Q: A glutamine on one helix of the target, Endonuclease V from Bacteroidota, sits amid the starting contacts of a nanobody binder.

The target sequence is: MIYAFDSYYYDDKAKTVGIVLDSFTAASPAQVYTEIKEGIEAYEPGAFYKRELPCIASLLQQMPATLPQAIIIDGFVVLDDEGNKGLGGYVFELLEGKVPVIGVAKTDYAGFEQLKRAVLRGESQRPLFVSALGMDIDTAAAHIKSMYGEFRIPQVLKELDTLTKQV

The starting binder is: QVQLQESGGGLVQAGGSLRLSCAASGRTDGIASMGWFRQAPGKEREFVAAIWQVGGFTNYADSVKGRFTISRDNAKNTVYLQMNSLKPEDTAVYYCAARAFTGSGTLQNYWGQGTQVTVSS

Backbone model:
């Protein structure tokens, strides 16, 4: 099983969606979990994880106790070649390093090269940017490239984004 | 390998307060989170509240948010559920739960035996 998470923020709320995939190549989620949390802190530049990590933590408590093979998050696991944590790095730490975390970002984060991989999918010339902890980064990139769909964004990750925005 | 012992249940009038405790023993070093579930007669067990070992993040079911508070004493491996403004609908058996990493790389649920909370009008 693979889990993927994304959140959408509106007013003082966050809608967080967690999907369960039977494999990286699954065409659709096997299960969908959602939660709307209120009283969400204002966006803080340089600390993007502060809004989303509590939401992911909350949703994980409602999901099965079984450890997934990996967790996919929107954004980066690390923010530089020194390994400073992004959102995915804090998710990895929350689970005490026992679950690999793959970050998939639609926009490049300048200033590092060794701890990210550009992945081209379909006919697109705009790569996705993959980072990972707990898994070899080239293996993580291969997984993201293998995901179901003919377009830049894997079909299940596009569905995940859509679900977060149905508020 | 994790044993959970609840205490603090009982009979209380609506609007009253009660504090539940859950002490963990055994192999507590792998505990990722602890929390509470409840089950009323004829209903499925439902989530109430949880607290994470890392970061101390808390989450609550909507039905108890603002009335119940979960907290932890790390020195005693004990979590508490402070239940305020109790309603007859809160009547249930309350189960302590822990999610813990095993040595085989799995995550496993552990449950207490449960403690009865009865809220009378």
């Amino acid at each position: 099983m693979i889990y993927a998470f994304d959140s959408y923020y509106y007013d003082d709320k966050a809608k967080t969606v967690g999907i369960v995939l039977d494999s990286f190549t699954a065409a659709s989620p096997a299960q969908v979990y959602t939660e709307i949390k209120e009283g969400i802190e204002a966006y803080e530049p340089g600390a993007f994880y502060k809004r989303e990590l509590p939401c992911i933590a909350s949703l994980l408590q409602q999901m099965p106790a079984t450890l997934p093979q990996a967790i996919i998050i929107d954004g980066f696991v690390v923010l530089d070649d020194e390994g400073n944590k992004g959102l995915g790095g804090y998710v990895f730490e929350l689970l005490e390093g026992k679950v690999p975390v793959i970050g998939v970002a639609k926009t490049d984060y300048a200033g590092f090269e060794q701890l990210k991989r550009a992945v081209l999918r379909g006919e697109s010339q705009r790569p996705l940017f993959v980072s990972a902890l707990g898994m070899d980064i080239d293996t993580a990139a291969a997984h993201i490239k293998s995901m179901y769909g003919e377009f830049r964004i894997p079909q299940v990750l596009k569905e995940l984004d859509t679900l977060t925005k149905q508020v | 390998q994790v044993q959970l012992q609840e205490s603090g249940g009982g009979l209380v009038q609506a609007g009253g307060s009660l504090r539940l405790s859950c002490a963990a023993s055994g192999r507590t070093d792998g505990i990722a989170s602890m929390g509470w579930f409840r089950q009323a007669p004829g209903k499925e067990r439902e989530f109430v509240a949880a607290i994470w070992q890392v970061g101390g993040f808390t989450n609550y079911a909507d039905s108890v948010k603002g009335r119940f508070t979960i907290s932890r004493d790390n020195a005693k491996n004990t979590v508490y559920l402070q239940m305020n403004s109790l309603k007859p609908e809160d009547t249930a058996v309350y189960y302590c739960a822990a999610r813990a990493f095993t040595g085989s790389g799995t995550l496993q649920n552990y449950w207490g035996q449960g403690t009865q909370v009865t809220v009378s009008s």

How do the two meet?

A: Numbering runs sequentially along each chain, not by an antibody scheme. That glutamine, the target's Q61, hydrogen-bonds to the binder's S33 and touches its A50, W52 and R99. The binder's CDR2 loop covers a helical surface including the target's L53 and L94, while CDR3 reaches the target's A65 and L67. All structures and outcomes here are a model's predictions, plausible but never measured. Each mutant is made from, and compared with, the best binder so far, called the baseline.

Q: What happens with G55L and N109R?

A: This mutant is predicted to bind worse, so the starting binder remains the baseline. In CDR2, G55 has no steady contact, and leucine only grazes the target's L53 and E93. In CDR3, N109 brushes the target's A65, whereas arginine hydrogen-bonds to the backbone of Q61 and M63. The binder's L107 loses the target's A65, but the contacts do not clearly explain the setback.

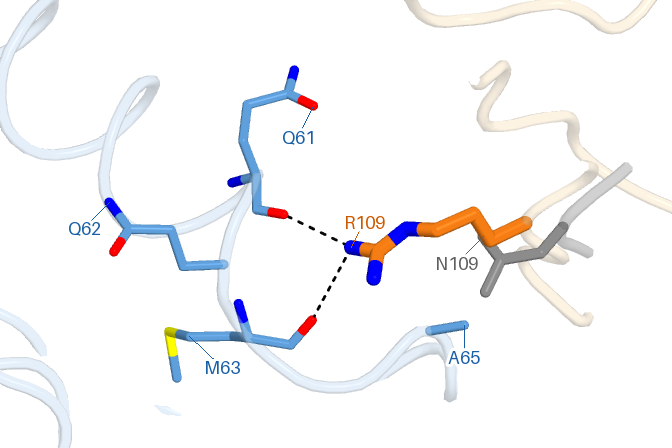
N109R is shown by the target's Q61, M63 and A65, with the old side chain gray, the new one orange and target residues blue. In every panel, a dashed line is a polar contact in that particular model; the text goes by what most predictions agree on, which may be fewer bonds.

Q: And F57V with N109R?

A: The pair is expected to help, and becomes the baseline. In CDR2, valine keeps phenylalanine's contacts with the target's L53 and L94 and adds P54, perhaps because a compact side chain sits closer to the helix. R109 bonds to the backbone of the target's Q61, and the binder's D62 reaches the target's E38. This comparison cannot divide the credit.

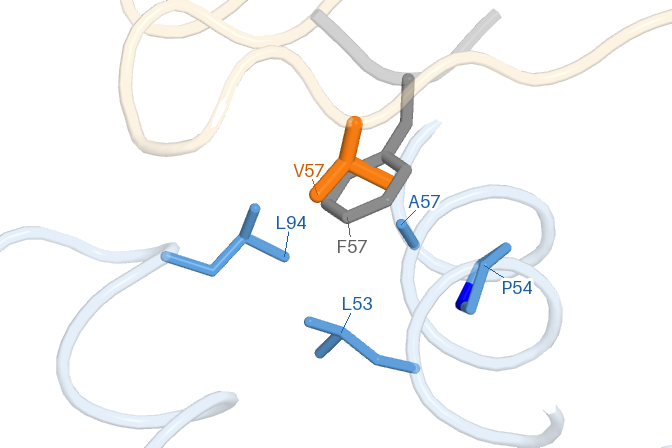
F57V is shown with the target's L53, P54, A57 and L94.

Q: What about V54S and V57I?

A: They are predicted to bind far worse, and the model cannot place the binder reliably. The binder's V54 rests against the target's E93, L94 and E96. Serine offers less nonpolar surface there, while isoleucine may crowd the spot by the target's L53 and P54. Either could be responsible.

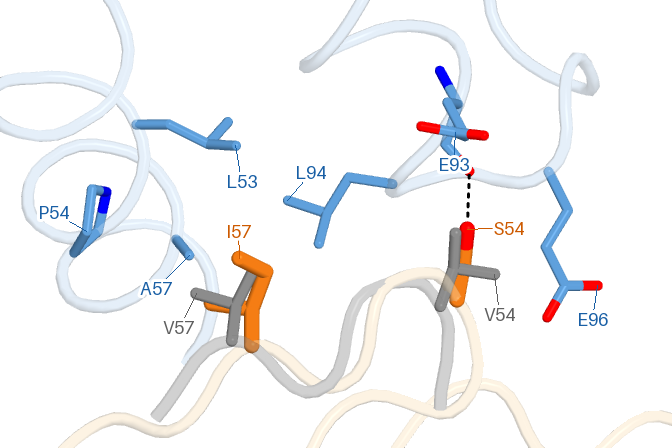
V54S and V57I appear with the target's L53, P54, E93, L94 and E96.

Q: Does T58I make a difference?

A: Predicted binding stays about the same, and the change is not kept. Threonine and isoleucine alike only skim the target's P54, so this CDR2 position seems to contribute little directly.

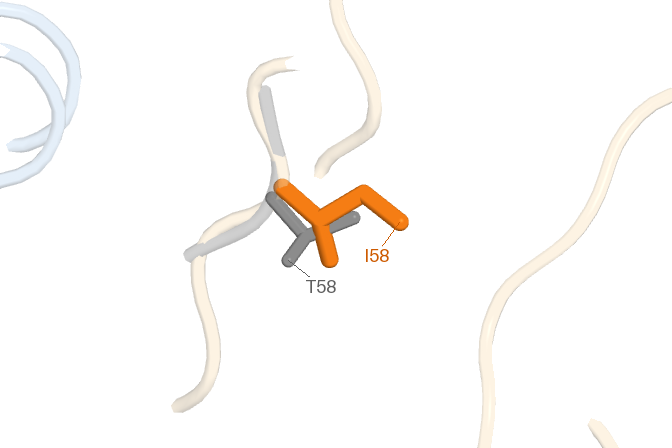
T58I is shown with no target residue near enough to draw.

Q: How does V57W fare?

A: It is expected to hurt badly, leaving no dependable model of the complex. Valine nestles against the target's L53, P54 and L94, and tryptophan's double ring is probably too large for that space.

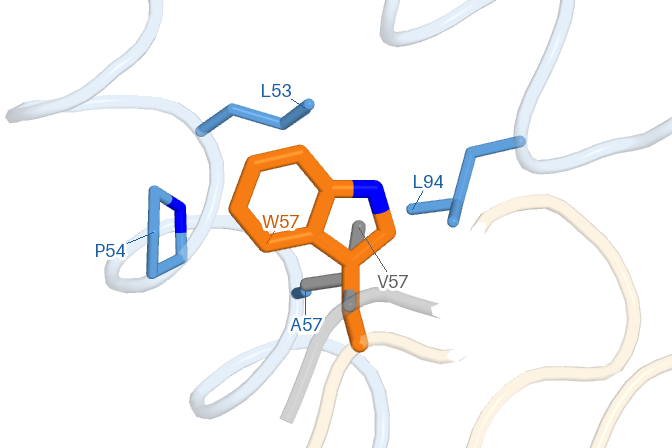
V57W is drawn beside the target's L53, P54, A57 and L94.

Q: And V57K together with R109N?

A: Again the mutant is predicted to bind far worse, with its placement uncertain. Lysine would bring a charge to the nonpolar patch that valine covers, and asparagine removes the arginine that bonds to the target's Q61 backbone. Both are plausible costs.

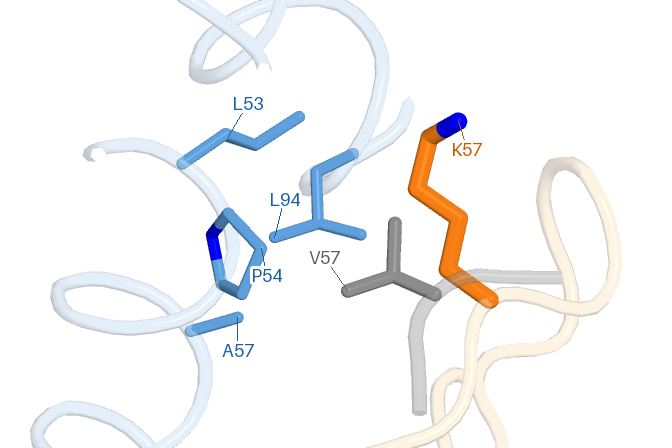
V57K is shown near the target's L53, P54, A57 and L94.

Q: What does T106V do in CDR3?

A: It is expected to hurt. Threonine touches the target's A65 and T66, while valine keeps only A65. The two are similar in shape, so threonine's hydroxyl may suit the surroundings of this loop better than a methyl does.

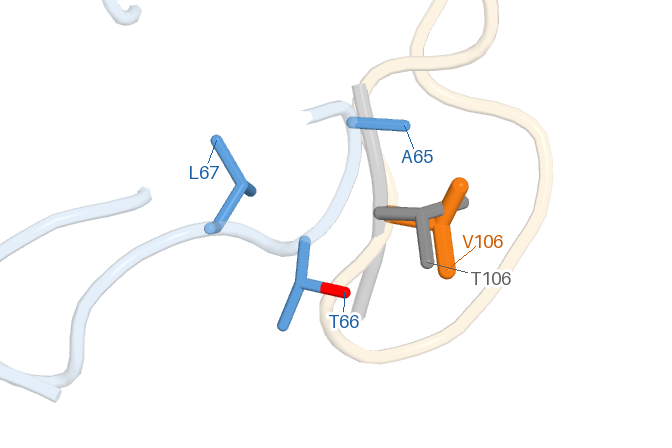
T106V appears with the target's A65, T66 and L67.

Q: What about Q53W and V54R in CDR2?

A: Much worse binding is predicted, and no convincing arrangement emerges. The binder's Q53 barely reaches the target's E96, while V54 lies against E93, L94 and E96. Enlarging both neighbours may crowd the loop, but neither can be blamed individually.

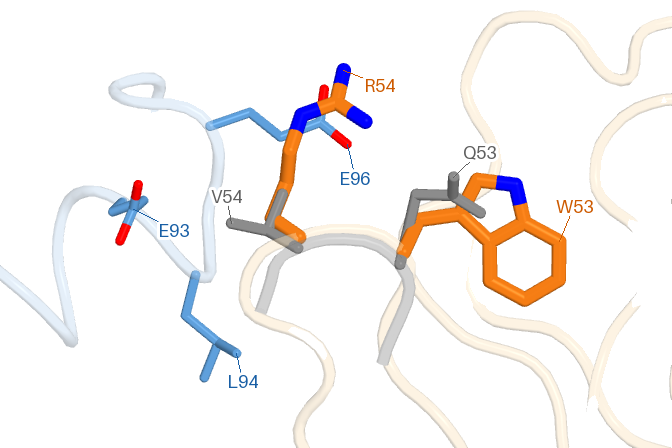
Q53W and V54R are drawn with the target's E93, L94 and E96.

Q: And L107I with R109N?

A: This mutant is predicted to bind worse. The binder's L107 touches the target's L67 and makes a backbone hydrogen bond with A65; isoleucine touches both but lacks the bond. Asparagine gives up arginine's bond to the target's Q61, and the binder's T106 loses its contacts. CDR3 seems to sit less snugly, through either change or both.

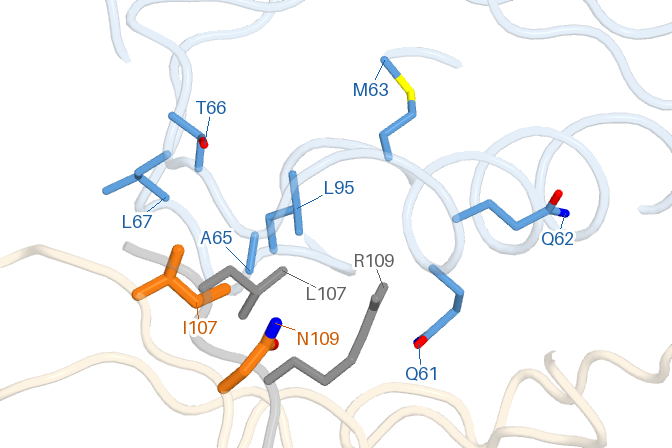
L107I and R109N are shown with the target's Q61, A65, T66 and L67.

Q: How does W52F compare?

A: The change is expected to hurt severely, and the binder's position becomes unreliable. In CDR2, W52 spans the target's A57, L60, Q61, L94 and L95, bridging two helices. Phenylalanine is also aromatic, but probably too small to fill that space.

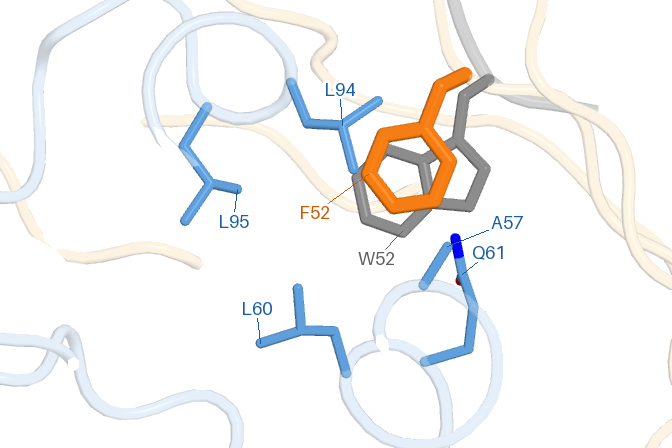
W52F appears among the target's A57, L60, Q61, L94 and L95.

Q: What about G55L alone?

A: It is predicted to bind better and joins the baseline. Where glycine has no steady contact, leucine lies against the target's Y90 and E93, extending the covered surface. This mutant differs from the earlier G55L and N109R mutant only in having V57 instead of F57, so the smaller neighbour probably lets leucine settle.

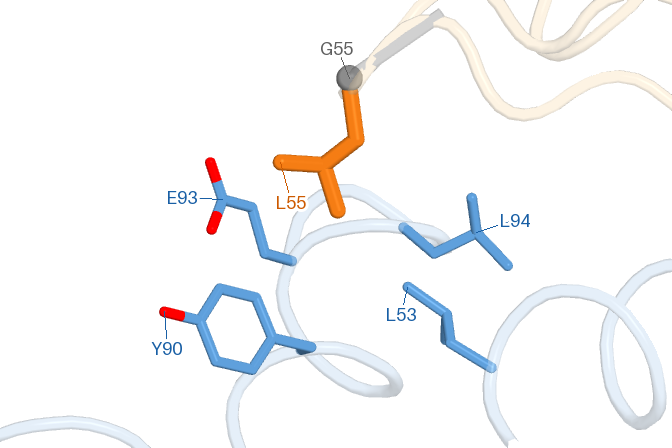
G55L is shown with the target's L53, Y90, E93 and L94.

Q: And V54R with T58I?

A: Together they are expected to help, and both are carried forward. Arginine keeps valine's contacts with the target's E93 and E96 and gives up L94, which the binder's L55 now touches. I58 only grazes the target's P54. A positive charge should suit those glutamates, though no salt bridge appears. Since T58I alone was neutral, arginine is the likelier contributor, and its earlier setback may reflect Q53W or the absence of L55.

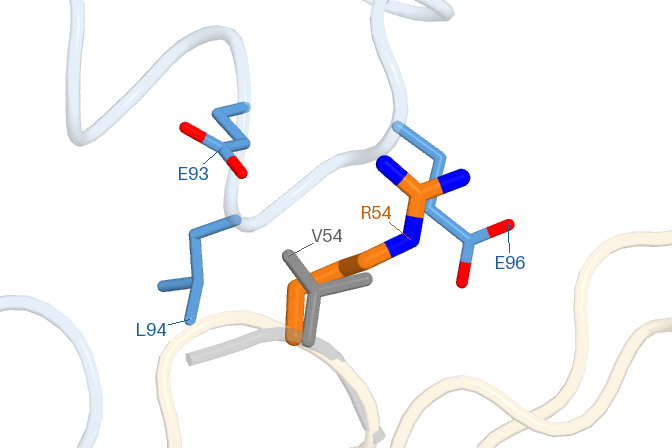
V54R is drawn beside the target's E93, L94 and E96.

Q: What happens with S33R and G105S?

A: The mutant is predicted to bind far worse. In CDR1, arginine keeps serine's hydrogen bond to the target's Q61 and also presses against it, while the binder's W52 loses Q61. In CDR3, serine retains glycine's backbone bond with the target's L67. Arginine may crowd W52, or the loop may need glycine's flexibility; the contacts do not settle it.

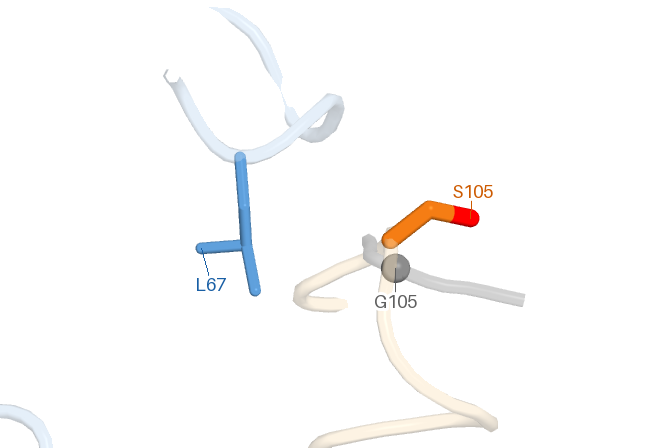
G105S is shown next to the target's L67.

Q: Does F101Y matter?

A: It is expected to hurt. In CDR3, F101 sits among the target's L67, L95, E96 and K98. Tyrosine trades the close fit against L95 for a hydrogen bond to its backbone, which perhaps does not repay the cost of burying a hydroxyl.

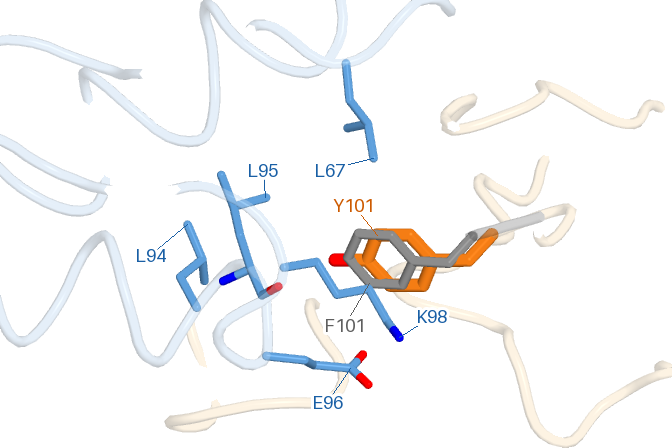
F101Y appears with the target's L67, L95, E96 and K98.

Q: What about R99L, also in CDR3?

A: Better binding is predicted, making this the baseline. Arginine hydrogen-bonds to the backbone of the target's L60, Q61 and P64, whereas leucine simply rests on A65. The binder's framework F47 gains the target's Q61 and Q62, and its N59 gains the target's A57, though some contacts go, including the binder's G105 bond to the target's L67. Shedding a partly buried charge may let the binder settle more favorably.

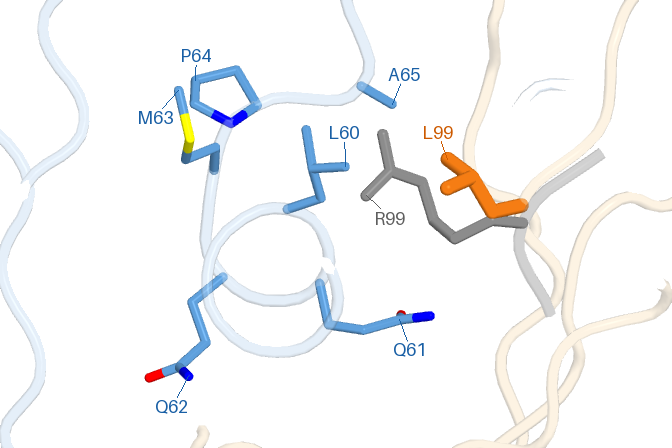
R99L is shown with the target's L60, Q61, P64 and A65.

Q: And N59F with F101Q?

A: They are expected to hurt greatly, with no trustworthy placement of the binder. In CDR2, N59 bonds to the backbone of the target's P54 and touches its A57 and S58; phenylalanine is bulkier and its ring cannot make that bond. Glutamine removes the ring beside the target's L67 and L95. Either loss might suffice.

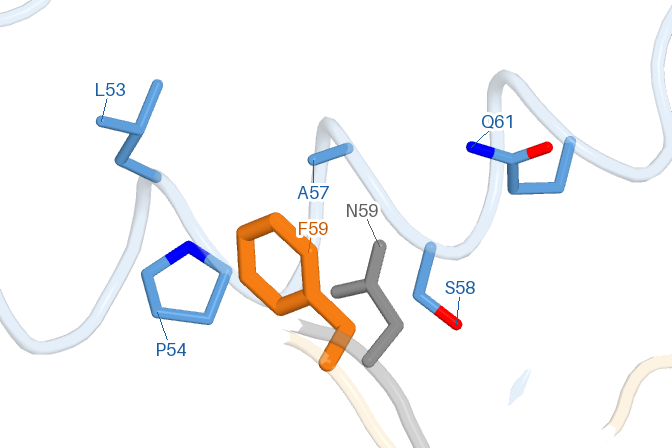
N59F is drawn with the target's P54, A57, S58 and Q61.

Q: How does A50S do?

A: It is predicted to bind worse. Both residues touch the target's Q61 from the base of CDR2, but serine adds no hydrogen bond to it. The binder's D62 loses its salt bridge with the target's K37, and its N59 loses the target's A57, suggesting that the hydroxyl nudges the interface out of place.

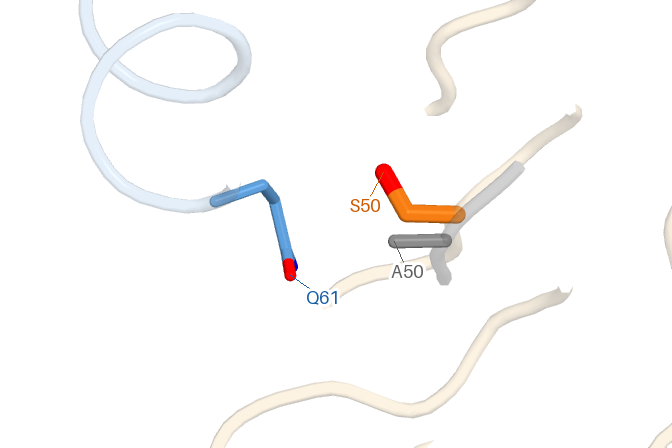
A50S is shown beside the target's Q61.

Q: And R109H?

A: This change is expected to hurt. Arginine hydrogen-bonds to the target's Q61 side chain and to the backbone of Q61 and M63. Histidine touches A65 but, of those bonds, keeps only the one to the Q61 backbone, probably because it has less reach and fewer donors. The binder's W52 also loses the target's Q61.

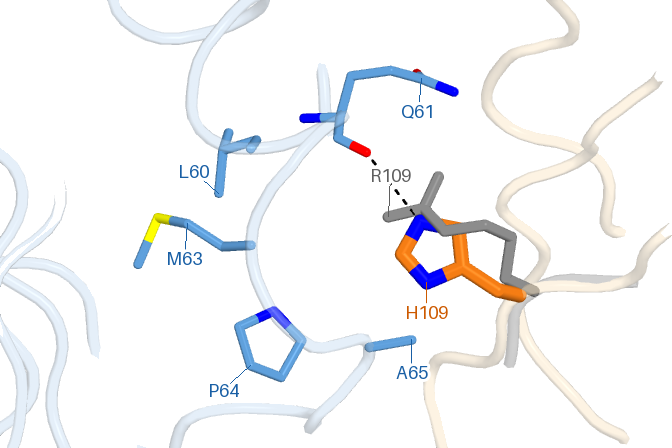
R109H appears with the target's Q61, M63 and A65.

Q: Which design is best overall?

A: The baseline carrying V54R, G55L, F57V, T58I, R99L and N109R. It is predicted to bind far better than the starting binder, with a confidently modelled interface.

Its sequence is: QVQLQESGGGLVQAGGSLRLSCAASGRTDGIASMGWFRQAPGKEREFVAAIWQRLGVINYADSVKGRFTISRDNAKNTVYLQMNSLKPEDTAVYYCAALAFTGSGTLQRYWGQGTQVTVSS

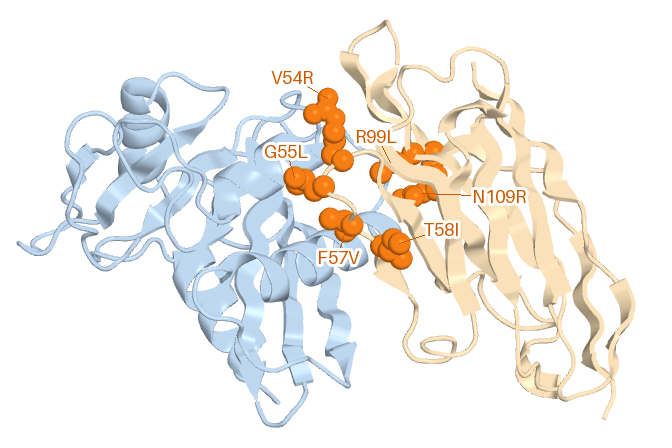
The final complex shows the target in pale blue, the binder in pale orange and the changed side chains as orange spheres.

Q: What does this target want from a binder?

A: The predictions favor nonpolar cover over its helices, with hydrogen bonds around its Q61. On the binder, that means a large W52 between the helices, a compact V57 against the target's L53 and L94, and L55 reaching the target's Y90. R54 suits the acidic rim at the target's E93 and E96, at least alongside L55 and I58.

Around the target's Q61, they favor small residues at the binder's 33 and 50 and a long hydrogen-bond donor at 109. The binder's N59 bonds to the neighbouring helix backbone, and its D62 pairs with the target's K37. In CDR3, L99, F101, T106 and L107 suit the surface around the target's A65 and L67.

The predictions argue against shrinking the binder's W52, putting tryptophan at 57, adding hydroxyls at 50 or 101, removing the one at 106, and shortening R109. Extra hydrogen bonds alone are no guide: the modelled binder improves when R99 gives up its bonds and worsens when Y101 gains one.